User: What is the target, and how does the starting design sit on it?

Target, FAD assembly factor SdhE from Rhodobacterales: MSGIPYDQLKETPGAHAGETPEHRVKRLAMRSMRRGIKEMDIILTRYADDHLEDMSADELDLYEALLGENDQDLYQWVSGQQDAPEALSELISRIANHMQSR

Starting design, an 86-residue minibinder: GEEIYEAFRNPDDLFPVVLIGDEIFKREGIDAYRSYLLEYVRFKRERGESSVEDLESFIKYVKLFVEDERDKERIKRVIRESIRLA

Advisor: The structures here are computed, and every statement about binding is a prediction from a modeled interface, not a measurement. From binder helix 2, F15 lies against target H23, K26, R27 and M30, with V18 on M30 and L19 on H23. From helix 4, Y61, L64 and F65 cover target M30 and, between them, K26, A29 and M33. Binder D54 and K63 form salt bridges with target R34 and D49, respectively, and binder K60 hydrogen-bonds to the target's M33 backbone.

User: What does G1A do in the binder?

Advisor: G1 is a loop residue with no stable target contact. Computed binding is about unchanged, so the parent sequence stays. Alanine makes no lasting contact either, though the pose shifts and binder L64 leaves target M30.

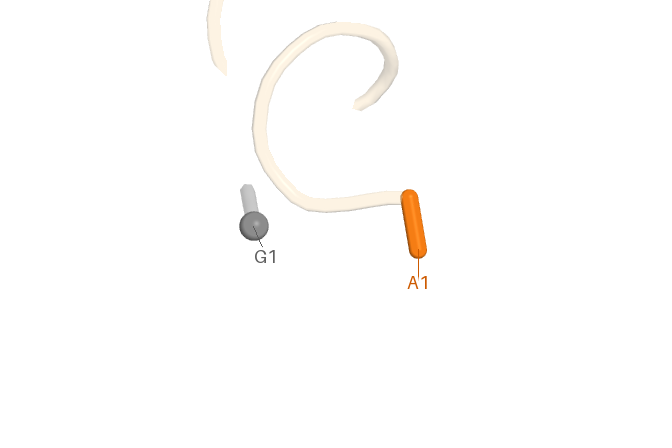
G1A, with no target residue close enough to draw; close-ups show old side chains in gray, new ones in orange and target residues in blue. The close-ups each come from a single predicted structure, whose polar contacts are dashed; the text counts only contacts that most of the models share.

User: And S57D?

Advisor: S57, in helix 4, only grazes target R34. The mutation brings a predicted gain, and this mutant becomes the parent sequence. In a shifted pose, D57 forms a salt bridge with R34, so charge pairing is the likely benefit.

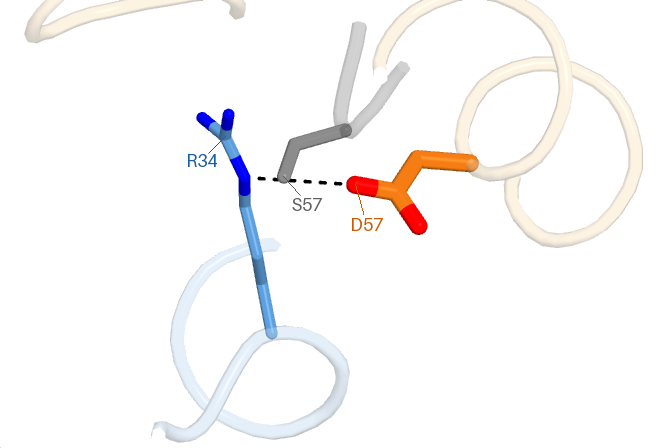
S57D beside target R34.

User: What about D13G?

Advisor: Loop residue D13 has no persistent target contact at this stage. The mutant underperforms in silico and is dropped. Glycine has none either, and the pose moves; the contacts don't explain the loss.

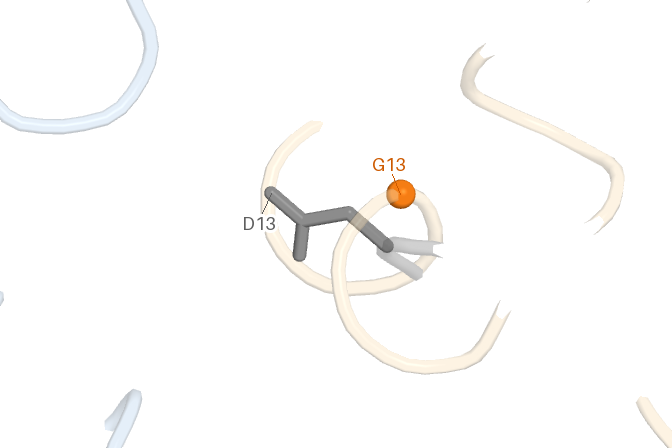
D13G, with no target residue near enough to show.

User: How does Y61F fare?

Advisor: Y61, in helix 4, rests on target M30 and M33. Computed binding goes up, and F61 joins the parent sequence. The pose adjusts, the ring also reaches target R34, and binder D57 now packs against that arginine. Removing the hydroxyl probably suits this greasy methionine patch.

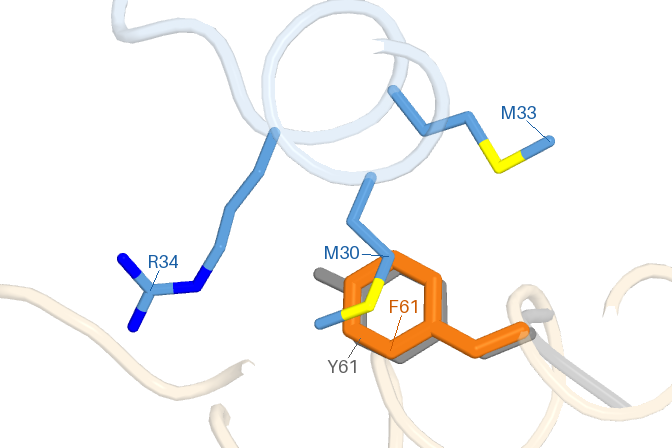
Y61F with target M30, M33 and R34.

User: What happens with E53D?

Advisor: Binder E53 is in helix 4 but holds no steady target contact. The prediction is level, and E53 stays. Aspartate keeps the charge and likewise finds no partner.

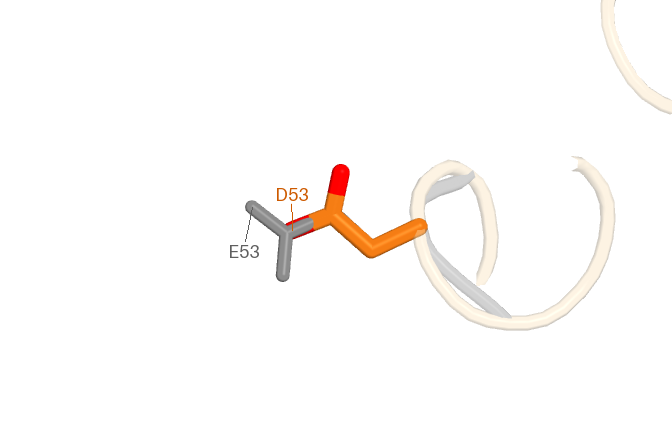
E53D, with no target residue within drawing range.

User: And F61S?

Advisor: F61 touches target M30, M33 and R34. Here there is a predicted loss, so phenylalanine remains. Serine reaches only M30, which binder L64 and F65 both leave. Binder L14 picks up M30 and K60 leans on M33, but this apparently cannot replace the ring.

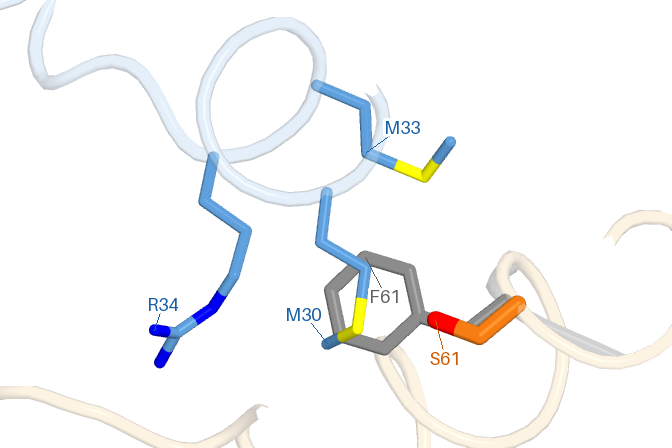
F61S with target M30, M33 and R34.

User: What does L64F do?

Advisor: L64, in helix 4, nestles against target A29, M30 and M33. Computed binding drops sharply, and leucine is kept. F64 misses M30, the pose shifts, binder K60 loses its backbone hydrogen bond, and binder K26 approaches the like-charged target K26. The ring may be too bulky here.

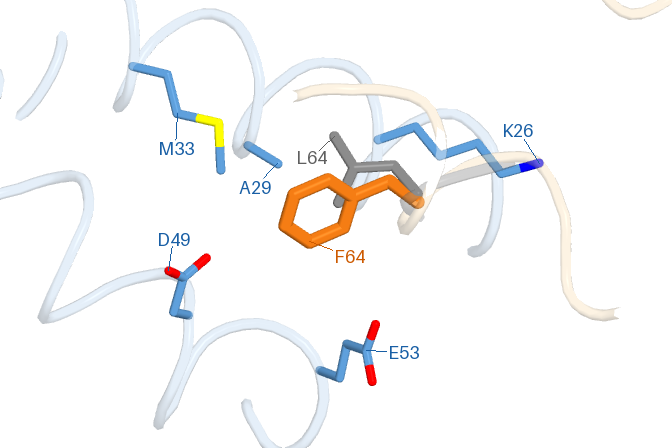
L64F among target K26, A29, M33, D49 and E53.

User: How about F15Y?

Advisor: F15, in helix 2, spans target H23, K26, R27 and M30. The result is a large predicted loss, so F15 stays. Tyrosine trades packing on H23 for a hydrogen bond to its backbone, and binder L19 loses H23 too. That bond seemingly does not repay the lost packing.

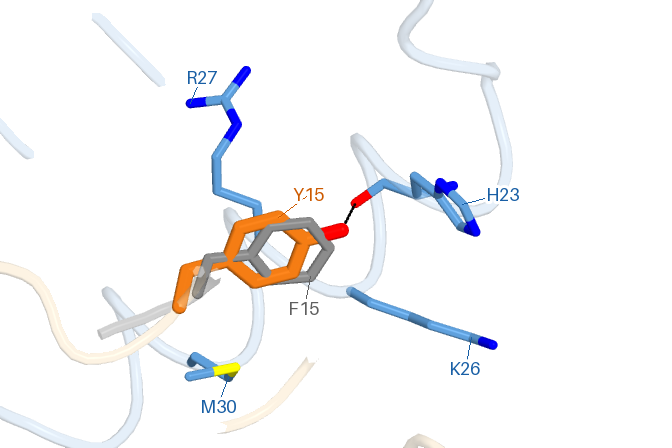
F15Y with target H23, K26, R27 and M30.

User: And P11H?

Advisor: Loop residue P11 just brushes target R34. This mutant underperforms badly in silico and is set aside. Histidine makes no stable contact, and the binder adopts a different pose. Proline's rigidity may help shape the loop leading into helix 2.

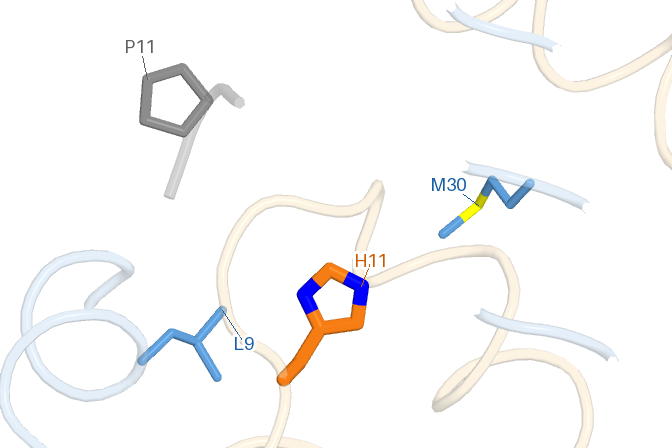
P11H with target L9 and M30.

User: What comes of D57Q?

Advisor: D57 both packs against target R34 and pairs with its charge. Computed binding falls steeply, so aspartate is retained. Glutamine keeps the packing but loses the salt bridge, while binder K60 settles on target M33. Together with the serine comparison, this points to the negative charge as what matters.

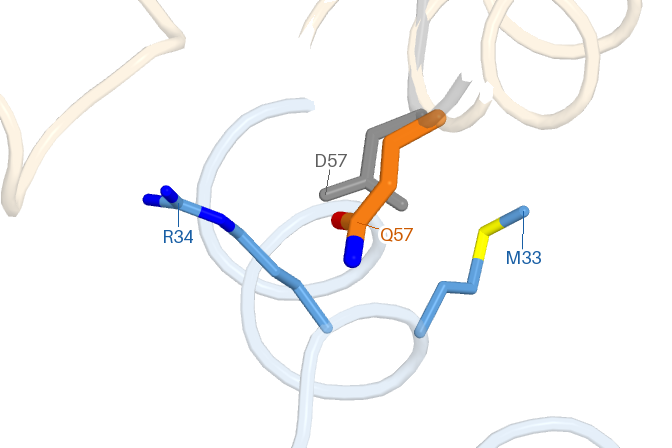
D57Q with target M33 and R34.

User: What about F61K?

Advisor: This replaces the ring lying across target M30, M33 and R34. A large predicted loss follows, leaving the parent sequence unchanged. The mutant cannot be placed confidently, so its contacts are unknown. A positive charge plausibly fits poorly between methionines and an arginine.

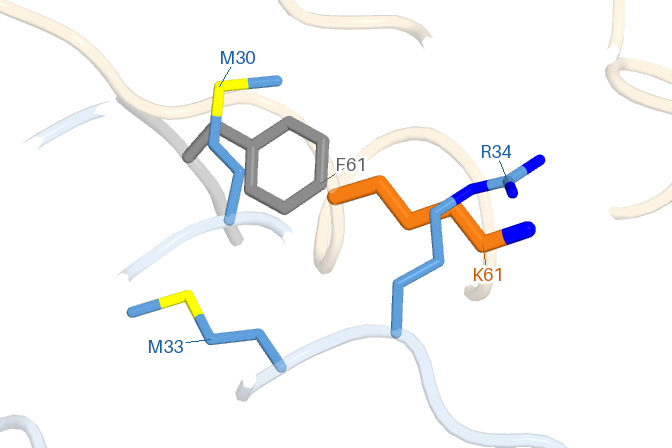
F61K laid onto the earlier pose, with target M30, M33 and R34.

User: And F61V?

Advisor: The same contacts with M30, M33 and R34 are at stake. Computed binding goes down, and valine is not adopted. It touches the methionines but not R34. Binder K60 gains packing on M33, but D54 loses its salt bridge and F65 leaves M30. Valine probably lacks the ring's reach.

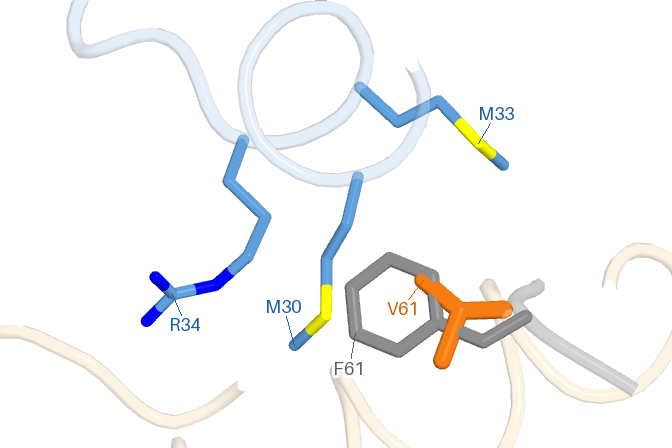
F61V with target M30, M33 and R34.

User: How does L14F compare?

Advisor: L14, in helix 2, rests against target R34 in the parent sequence. The predicted loss is large, and leucine stays. F14 still touches R34, but the pose shifts. Binder I20 meets target L9, and binder K60 packs on M33 while losing a salt bridge the parent makes with target D41. The extra bulk may push the binder out of place.

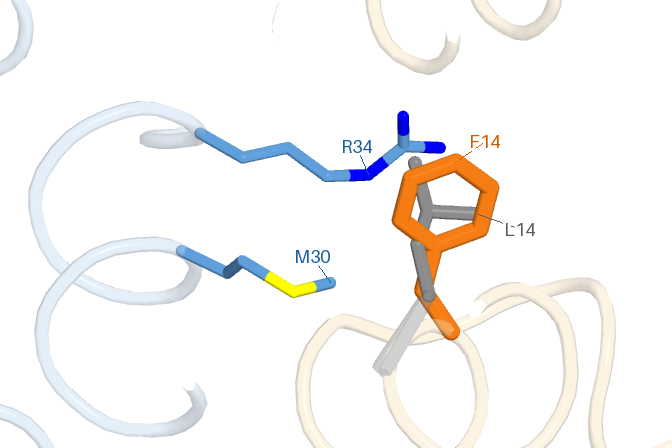
L14F with target M30 and R34.

User: What does F61M do?

Advisor: F61 again starts out against target M30, M33 and R34. The mutant falls far behind in silico and is discarded. Methionine misses M33, and binder L64 and F65 lose M30. It does worse than smaller serine or valine, suggesting that size and greasiness cannot substitute for a flat, rigid ring.

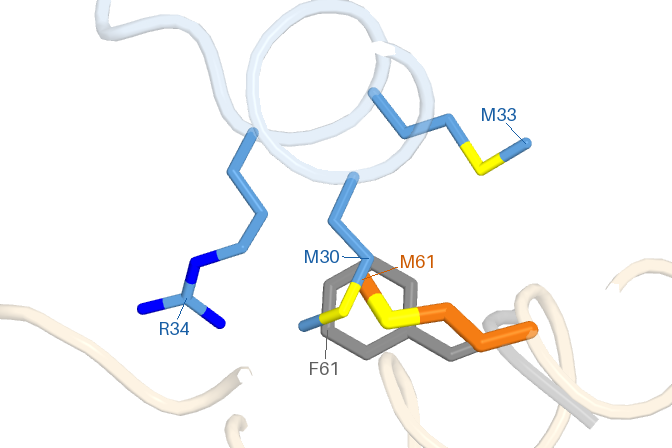
F61M with target M30, M33 and R34.

User: And K63R?

Advisor: K63, in helix 4, forms a salt bridge with target D49. The mutant outperforms the parent sequence in silico and replaces it. Arginine keeps that bridge, while binder K60 loses its link to target D41. Arginine's broad charged group may pair better with aspartate, though the contacts alone don't explain the gain.

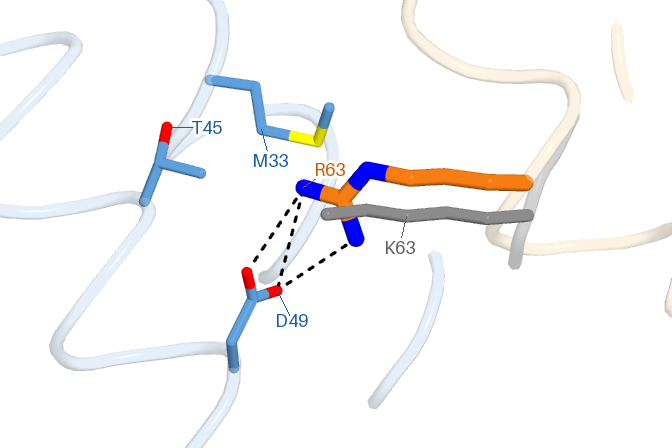
K63R with target M33, T45 and D49.

User: What does F61K do alongside R63?

Advisor: F61 still covers target M30, M33 and R34. Computed binding plunges, so F61 is kept. Once more no reliable pose emerges, consistent with this patch disfavoring a positive charge.

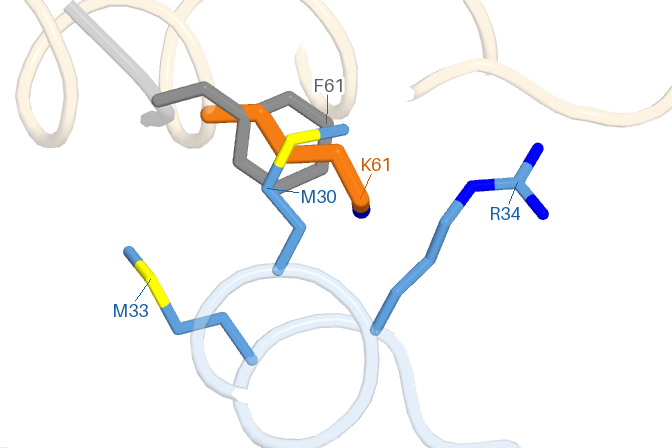
F61K laid onto the earlier pose, beside target M30, M33 and R34.

User: And E53D in this parent sequence?

Advisor: Binder E53 still lacks a regular target partner. There is no clear predicted change, and glutamate remains. The pose shifts, but D53 also stays unengaged, which probably explains the indifference.

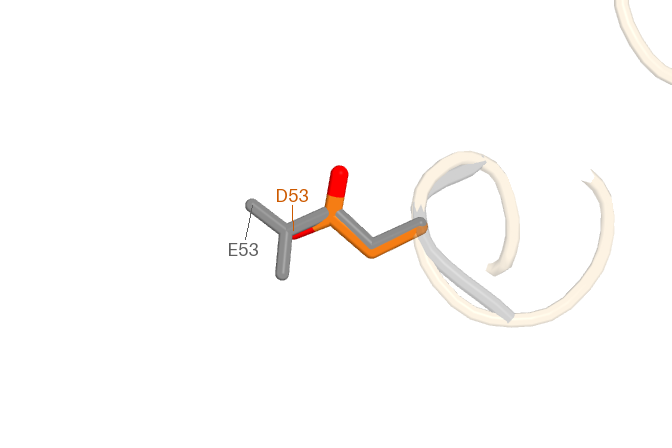
E53D, again with no target residue close enough to draw.

User: What about D13Q?

Advisor: In the current parent sequence, D13 hydrogen-bonds to target H16. The mutation gives a predicted loss and is not kept. Glutamine makes no steady contact. The missing bond may contribute, but glycine underperformed even when the parent lacked it, so aspartate may also support the loop's shape or charge.

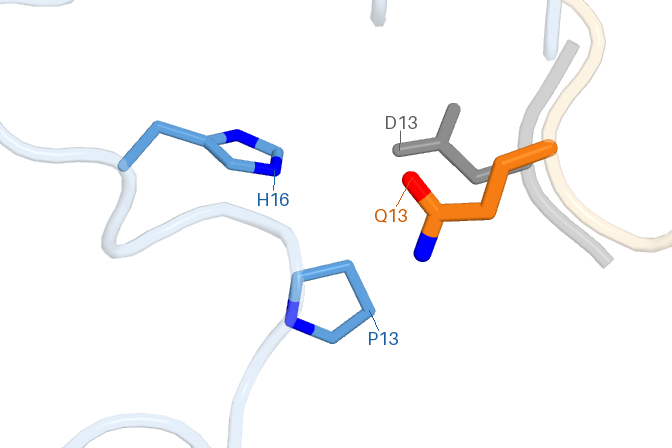
D13Q with target P13 and H16.

User: Which design comes out best overall?

Advisor: The one carrying S57D, Y61F and K63R. Its computed binding is far above the starting design's, and its interface is modeled with confidence.

Final sequence: GEEIYEAFRNPDDLFPVVLIGDEIFKREGIDAYRSYLLEYVRFKRERGESSVEDLEDFIKFVRLFVEDERDKERIKRVIRESIRLA

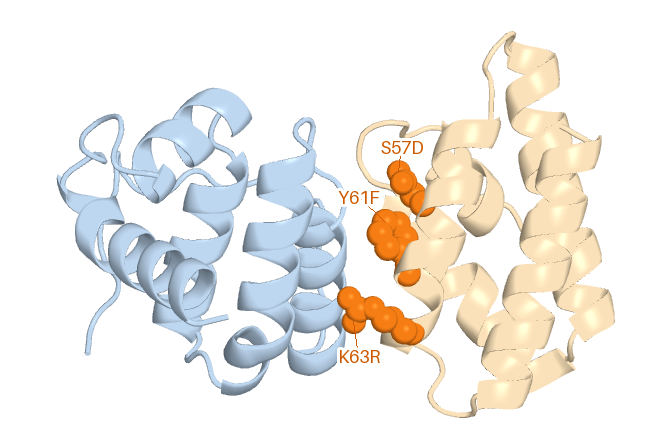
The final complex, with the target in pale blue, the binder in pale orange and the side chains that differ from the start as orange spheres.

User: So what does this target want from a binder?

Advisor: The predictions favor a close-fitting nonpolar cover over target M30 and M33 and the neighboring helix surface. That means phenylalanine at binder positions 15 and 61 and leucine at 64, accompanied by V18, L19 and F65, which are untested here.

Around that core, they favor complementary charges: binder D54 and especially D57 for target R34, with L14 packed alongside, and arginine at 63 for target D49. Binder K60 hydrogen-bonds to the target's M33 backbone. In the loop before helix 2, they favor keeping P11 and D13, while positions 1 and 53 tolerate the conservative changes tried.

They disfavor a hydroxyl on either ring at 15 or 61, phenylalanine in place of leucine at 14 or 64, a neutral residue at 57, and small, flexible or positively charged side chains at 61.